# Reading a nanobody interface with a RelE/ParE family toxin

The target is a type II toxin-antitoxin system RelE/ParE family toxin from Bacteroidota.

Target sequence: MAKRKIVWTNSAKLELKEILIYWTNKTKSKTYSKKLSTSFSEAVNLLSQHPKIGRTTTTDENTRISIVRNYLIFYEATETQLIILSIWDARRDENDTDFDYT

Starting nanobody binder, numbered sequentially along the chain: QVQLQESGGGLVQPGGSLRLSCAASGFTFEDYFMYWVRQAPEKGLEWVSTINLDGSLKYYKDSVKGRFTVSRDNAKNTLYLQMNSLKPEDAAQYYCAKSPGDVGFFGDEGLGILYRGQGTQVTVSS

Structure prediction before any mutation:
Amino acid sequence: MAKRKIVWTNSAKLELKEILIYWTNKTKSKTYSKKLSTSFSEAVNLLSQHPKIGRTTTTDENTRISIVRNYLIFYEATETQLIILSIWDARRDENDTDFDYT
Amino acid sequence: QVQLQESGGGLVQPGGSLRLSCAASGFTFEDYFMYWVRQAPEKGLEWVSTINLDGSLKYYKDSVKGRFTVSRDNAKNTLYLQMNSLKPEDAAQYYCAKSPGDVGFFGDEGLGILYRGQGTQVTVSS
């Protein structure tokens, strides 16, 4: 049972907050933003137990990527911690141009 | 009691096409990333494709990009893989798979957490 302590950087906390506020305002309800928050929480819990399921980035061999719904989670795992570095919209051209030919 | 039932495999000549289907039940299909993985005889399991919940994000192993297309029909709880320009190295048992949670990945490192179906055989020979 090798579960790492989950640590959020300040930028990742802000990015998640902005995403949740965006959806609350857009939908005029907290229903979807609460569902999304739960999805992130469940996903990072799984990653804390299985940190290697995300592939490493080409720019930083210690940084890994996984996906929650339509968002990329950039994270790093040490022996004791899962560190959430940032969250990006997976549909932005800058992030996903290599995967757009569907 | 998650169930994934693949179909559509068969024998095809190099350059030919097949369309695989996977009927899903026992879970809320539209809430999960879905995957195609494959295994050739006496080789390890290999990631082929990942598709997100609504099909808006699709990821492929480099060697199949441009030849394979993953899709899903959430109203029918069905996952598809259209395989074109098939090569002998594509011959394998193909499995439909889901992750245990609402997380997605693309690559071989996460295959161990996936729930797989029984698979369907694709054979490519002249």
């Amino acid at each position: 049972m090798a579960k790492r302590k989950i640590v959020w950087t300040n930028s990742a906390k802000l990015e998640l907050k902005e995403i949740l506020i965006y959806w609350t305002n857009k939908t005029k309800s907290k229903t979807y933003s609460k569902k999304l928050s739960t999805s992130f929480s469940e996903a990072v819990n799984l990653l804390s137990q299985h940190p290697k399921i995300g592939r490493t980035t080409t720019t930083d061999e210690n940084t890994r990527i996984s996906i929650v719904r339509n968002y990329l989670i950039f994270y790093e795992a040490t022996e004791t911690q899962l560190i959430i570095l940032s969250i990006w919209d997976a549909r932005r051209d800058e992030n996903d141009t290599d995967f757009d030919y569907t | 009691q998650v169930q994934l039932q693949e179909s559509g495999g068969g024998l095809v000549q190099p350059g030919g096409s097949l369309r695989l289907s996977c009927a899903a039940s026992g879970f809320t299909f539209e809430d999960y990333f879905m995957y195609w993985v494959r295994q050739a005889p006496e080789k390890g399991l290999e990631w082929v494709s990942t598709i997100n919940l609504d099909g808006s994000l699709k990821y492929y192993k480099d060697s199949v990009k441009g030849r394979f297309t993953v899709s899903r029909d959430n109203a029918k709880n069905t996952l598809y893989l259209q395989m074109n320009s098939l090569k002998p190295e594509d011959a394998a048992q193909y499995y439909c798979a889901k992750s245990p949670g609402d997380v997605g990945f693309f690559g071989d490192e996460g295959l161990g957490i996936l729930y797989r179906g029984q698979g369907t055989q694709v054979t490519v020979s002249s």

All structures and binding outcomes here are computed predictions, with no measurements behind them.

## CDR2 and its neighbors

The first step is K58M, in the binder's CDR2 loop. Predicted affinity stands about level with that of the starting design. Neither lysine nor methionine keeps a lasting contact with the target, which may be why losing the charge matters little. The starting sequence remains the working design, the one on which the next edits are made.

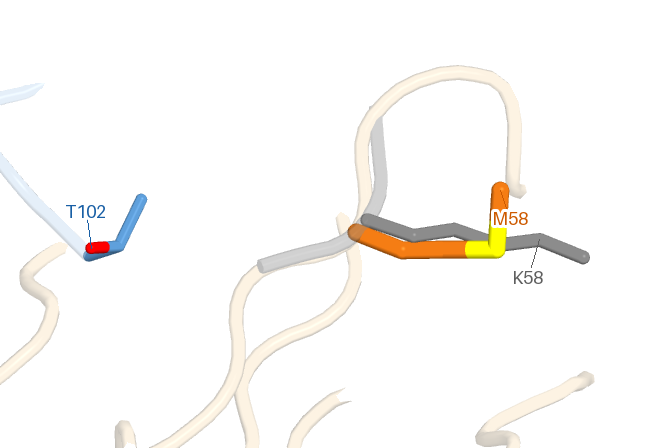
K58M is shown near target T102, with the old side chain gray, the new one orange and target residues blue. Here and below, any dashes link polar atoms that lie close in one sampled model; a bond that most other predictions lack is treated as absent in the text.

The next step pairs S56Y with Y59R, which is predicted to hurt binding. Binder S56 hydrogen-bonds to target N70 and R91, whereas tyrosine only rests against R91. Arginine at binder position 59 keeps target F99 but lets go of I67. Binder L57 picks up I67, apparently too little compensation, and both edits are dropped.

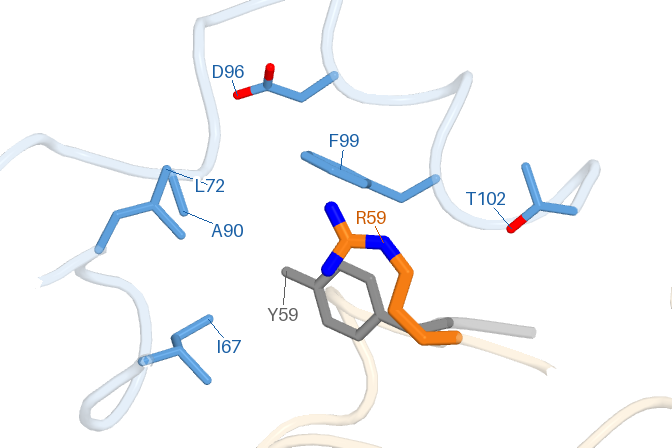
Y59R is shown with target I67, L72, A90 and F99.

Combining N52Y in CDR2 with G107V in CDR3 strongly disfavors modelled binding. Beforehand, binder N52 hydrogen-bonds to target N70, and binder G107 grazes target R55. Afterward, the binder cannot be placed reliably, so there are no new contacts to read. Either larger side chain might crowd the interface; neither is kept.

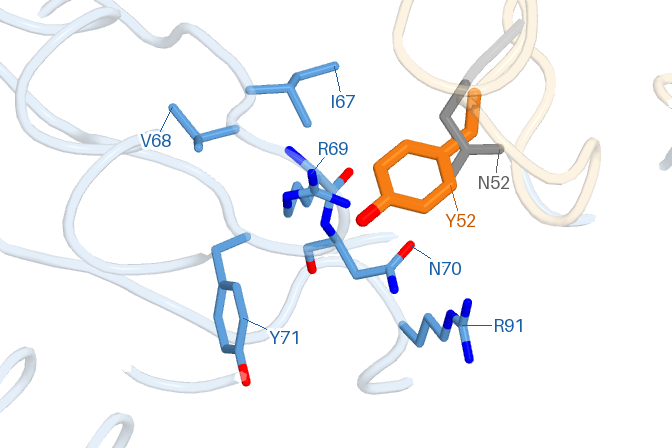
N52Y is laid onto the earlier design's pose, beside target R69, N70 and R91.

## CDR3 against the target's helix and strand

P100M with F105V, both in CDR3, amounts to a predicted setback. Binder P100 lies against L46 in the target's helix, a contact methionine fails to maintain. Binder F105 covers I53 in a target loop, which the smaller valine hardly reaches. Either loss of nonpolar contact could be responsible, and the working design stays as it is.

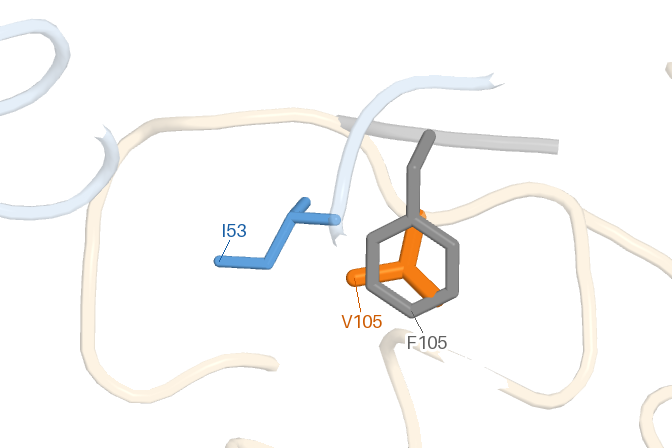
F105V is shown beside target I53.

F106I, tried alone, is a probable improvement in computed binding. Binder F106 contacts target R55, I65, I67 and F99, with a backbone hydrogen bond to R55. Isoleucine lies against R55, F99 and Y101 without that bond, while binder D102 settles against target S39. The smaller, branched side chain may let the loop seat better, though the contacts alone do not explain the gain. F106I joins the working design.

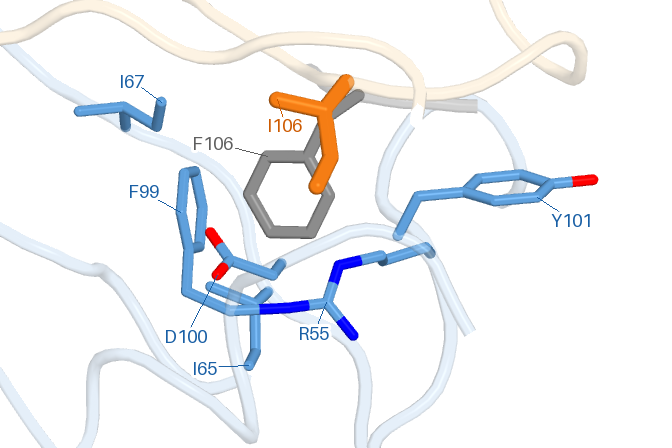
F106I is shown among target R55, I65, I67, F99 and Y101.

The expected effect of V103L with E109G is that binding gets stronger. Binder V103 touches target A43 and L46; leucine keeps both and extends to L47, I53 and S66. Binder E109 gives up a salt bridge to target R64, leaving a glycine that skims target K52 and I53. Binder I106 also gains target I67. Fuller coverage of a hydrophobic patch is a plausible reason, but the step does not separate the edits. Both are carried forward.

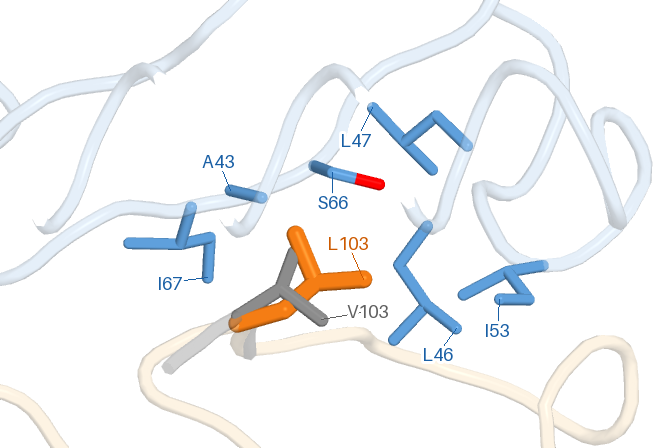
V103L is shown with target A43, L46, L47, I53 and S66.

After D102N and I113D, predicted affinity falls below that of the working design. Binder D102 has a salt bridge to target R69 and a hydrogen bond to S39; asparagine stays against S39 but bonds to E42 instead. Binder I113 rests on target H50 and I53, while aspartate scarcely meets I53. Binder Y59 also loses target Y101. A charge beside nonpolar I53 may be costly, as may the lost salt bridge. The pair is discarded.

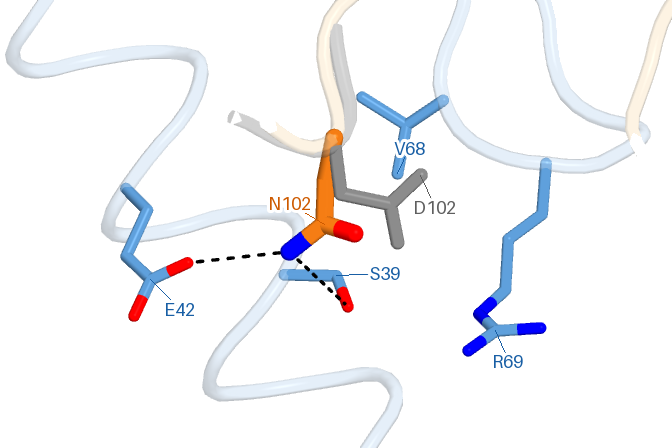
D102N is shown near target S39, E42 and R69.

## Binder Y59 and the neighboring CDR3 loop

The following step evaluates Y59V with G109V, which hurts predicted binding severely. Binder Y59 spans target I67 and Y101, and binder G109 lightly brushes target K52 and I53. The variant has no trustworthy bound arrangement. Valine may be too short to replace the ring, or too restrictive to replace glycine. Neither edit is retained.

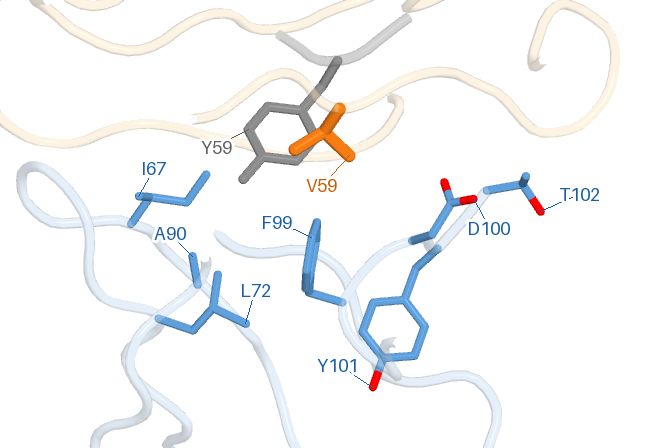
Y59V is shown with target I67, L72, A90 and Y101.

Y59T together with F105Y heavily disfavors computed binding. Threonine loses target I67 and keeps only a trace of contact with Y101. Binder Y105 leaves target I53 for R55, I67 and Y101, adding a backbone hydrogen bond to S66.

The binder shifts: its G107 gains a backbone bond with target I53, but its S56, L57 and I106 lose their holds on target N70, A90 and I67, respectively. The new contacts apparently do not repay the rearrangement, and the working design is unchanged.

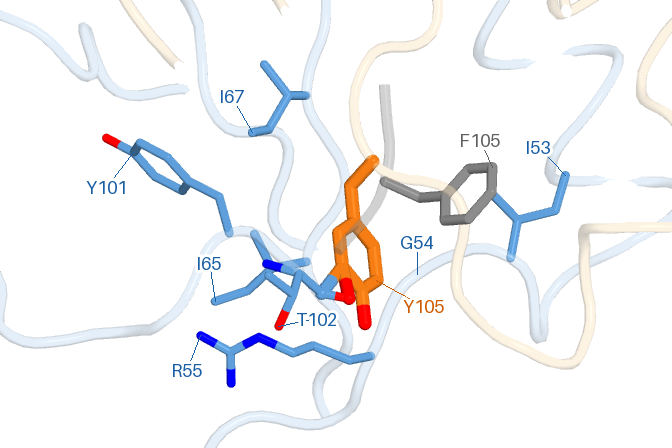
F105Y is shown among target I53, R55, I67 and Y101.

## CDR3 from the polar helix edge to target I53

D102N paired with G104N is a predicted improvement. Binder N102 gives up the salt bridge to target R69 but hydrogen-bonds to both S39 and E42. Binder N104 preserves glycine's backbone bond with target I67 and adds packing there. Binder G110 gains a backbone bond with target I53, and binder S56 trades target N70 for R91. Binder Y59 loses target Y101, and binder I106 loses target I67.

Both edits enter the working design. D102N fares worse when paired with I113D on the same background, so an edit cannot be judged from one pairing.

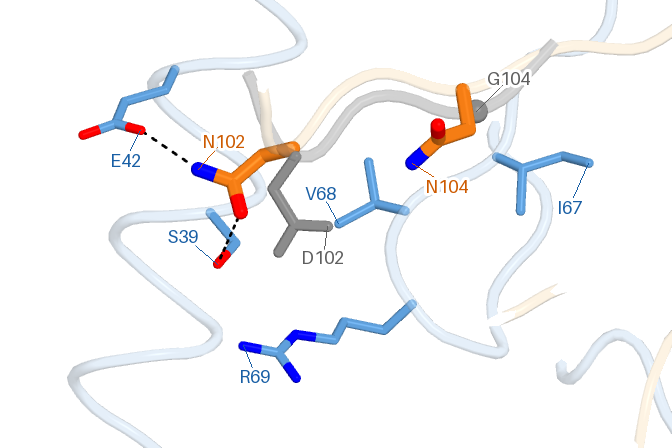
D102N and G104N are shown with target S39, E42, I67 and R69.

G110D on its own is modelled as a major impairment. The backbone hydrogen bond between binder G110 and target I53 disappears, and aspartate merely leans on that residue. Glycine can adopt backbone angles that other residues find difficult, which may permit the bond; a carboxylate also makes a poor partner for isoleucine. G110 stays.

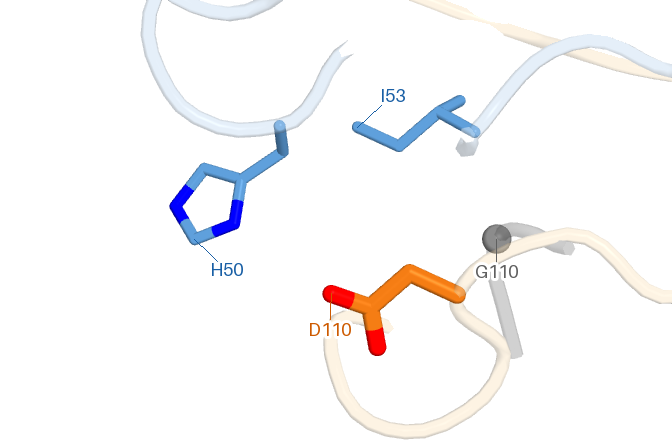
G110D is shown beside target H50 and I53.

With Y59N and L103D, binding is expected to get much weaker. In the working design, binder Y59 touches target I67, and binder L103 nestles among target A43, L46, L47 and I53. No dependable placement emerges for the variant. Burying a charge in that patch would probably be expensive, although losing the tyrosine ring may contribute. Both edits are set aside.

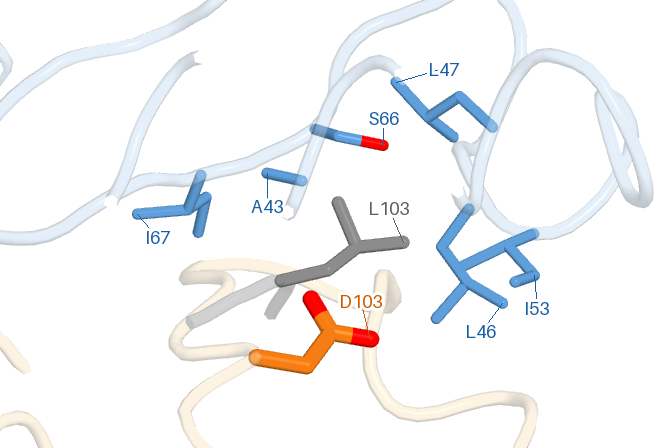
L103D is laid onto the earlier design's pose, among target A43, L46, L47 and I53.

Computed affinity after N102D and I113T is roughly level with that of the working design. The restored aspartate keeps its hydrogen bond to target S39 but sits near the like charge of E42. Threonine maintains isoleucine's contact with target I53. Binder Y59 regains target Y101, while binder N104 stops packing against target I67. These changes may offset each other, and they suggest that N102 is not essential. The working design keeps N102 and I113.

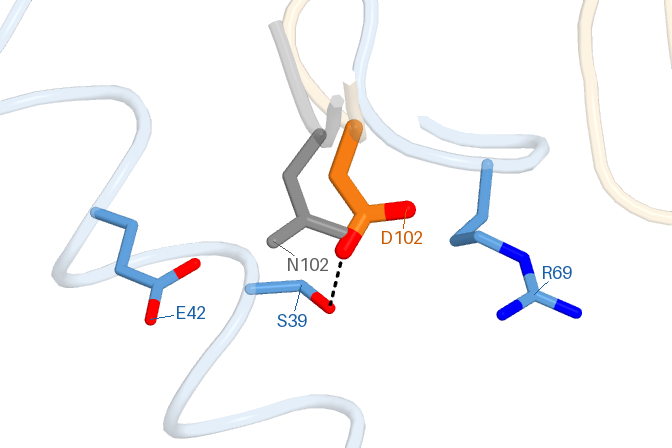
N102D is shown near target S39, E42 and R69.

## CDR1 and CDR2 around target R69 and R91

F33L in CDR1, evaluated with S56L in CDR2, is predicted to hurt binding badly. Binder L33 touches target I67 and R69 just as phenylalanine does, but binder L56 loses serine's hydrogen bond to target R91 and only grazes N95.

Elsewhere, binder D31 gains salt bridges to target K35 and R69, and binder L53 meets R69 too. However, binder L57 loses target N70, and binder G110 loses its backbone bond to target I53. The lost hydrogen bonds may outweigh the gains. Neither edit is kept.

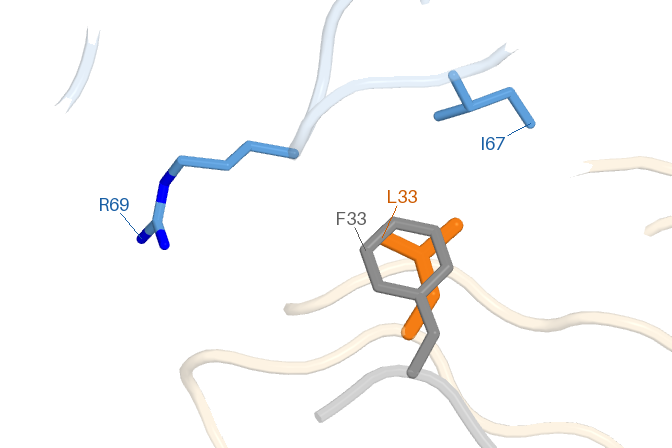
F33L is shown with target I67 and R69.

L57N with F105Y sharply disfavors predicted binding. Binder L57 lies across target N70, A90 and R91, while asparagine holds none of them steadily. Binder Y105 stays on target I53, as phenylalanine does. The hydrogen bonds from binder S56 to target R91 and from binder G110 to target I53 both vanish, suggesting that both loops loosen. The pair is dropped.

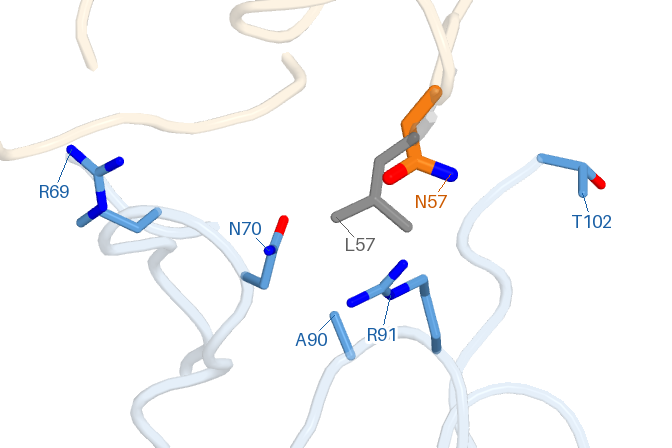
L57N is shown near target N70, A90 and R91.

## The center of CDR3

F29I with L103I comes out as a large computed setback. Binder position 29, in CDR1, has no stable target contact before or after. Binder I103 keeps target A43, L46 and L47 but exchanges I53 for S66. Isoleucine branches closer to the backbone and may fit less well, or F29I may disturb the binder's own packing. The working design keeps F29 and L103.

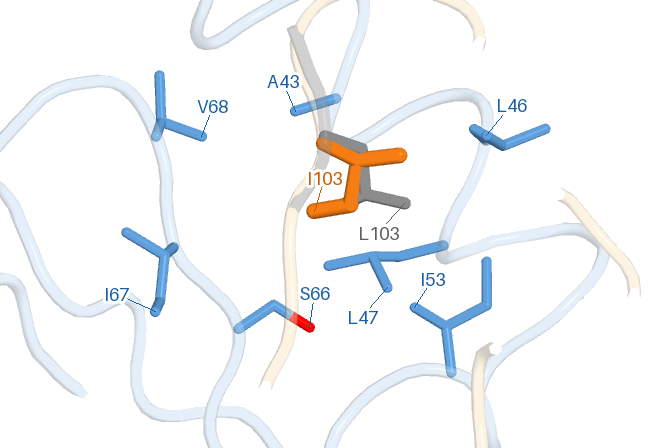
L103I is shown among target A43, L46, L47, I53 and S66.

N104E with F105S is predicted to be a severe impairment. Binder E104 retains the backbone bond and packing with target I67, and binder S105 still touches target I53. Binder I106 moves from target R55 to I67, while binder L57 and I113 lose target N70 and I53, respectively. The edited residues' own contacts do not explain the drop; the added charge or missing ring may unsettle their neighbors. Neither edit is adopted.

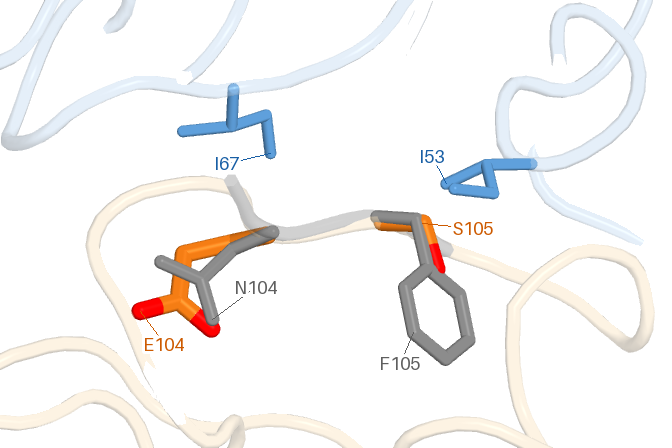
N104E and F105S are shown with target I53 and I67.

## The whole interface

The best design overall carries D102N, V103L, G104N, F106I and E109G. It is predicted to bind far better than the starting design, and its interface is modelled with confidence.

Final sequence: QVQLQESGGGLVQPGGSLRLSCAASGFTFEDYFMYWVRQAPEKGLEWVSTINLDGSLKYYKDSVKGRFTVSRDNAKNTLYLQMNSLKPEDAAQYYCAKSPGNLNFIGDGGLGILYRGQGTQVTVSS

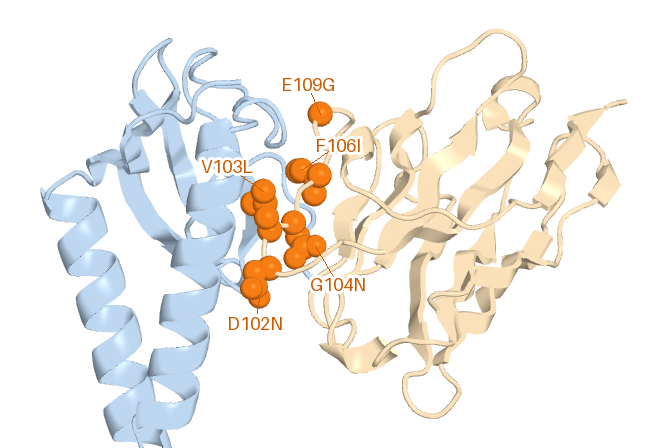
The final complex is shown with the target pale blue, the binder pale orange and side chains that differ from the start as orange spheres.

The predictions favor a CDR3 that combines nonpolar packing with backbone hydrogen bonds. Binder L103 covers target A43, L46, L47 and I53, with binder F105 and I113 also on I53. Binder I106, against target R55, is the only gain isolated by a single edit. Binder N104 and G110 supply backbone bonds to target I67 and I53. Binder position 102 suits a small polar group that can bond to target S39, and glycine at 109 shows that the starting salt bridge there is dispensable in this setting.

In the other loops, the predictions favor keeping the binder's aromatic F33 and Y59 on target I67, its small polar N52 and S56 bonded to target N70 and R91, and its nonpolar L57 beside target A90.

They argue most directly against aspartate at binder position 110. With the caution that paired edits require, they also discourage acidic residues at 103, 104 and 113, bulk at 52 and 56, and the replacements tried for Y59 and F105. Above all, they favor changes that add contact while preserving how the loops sit on the target.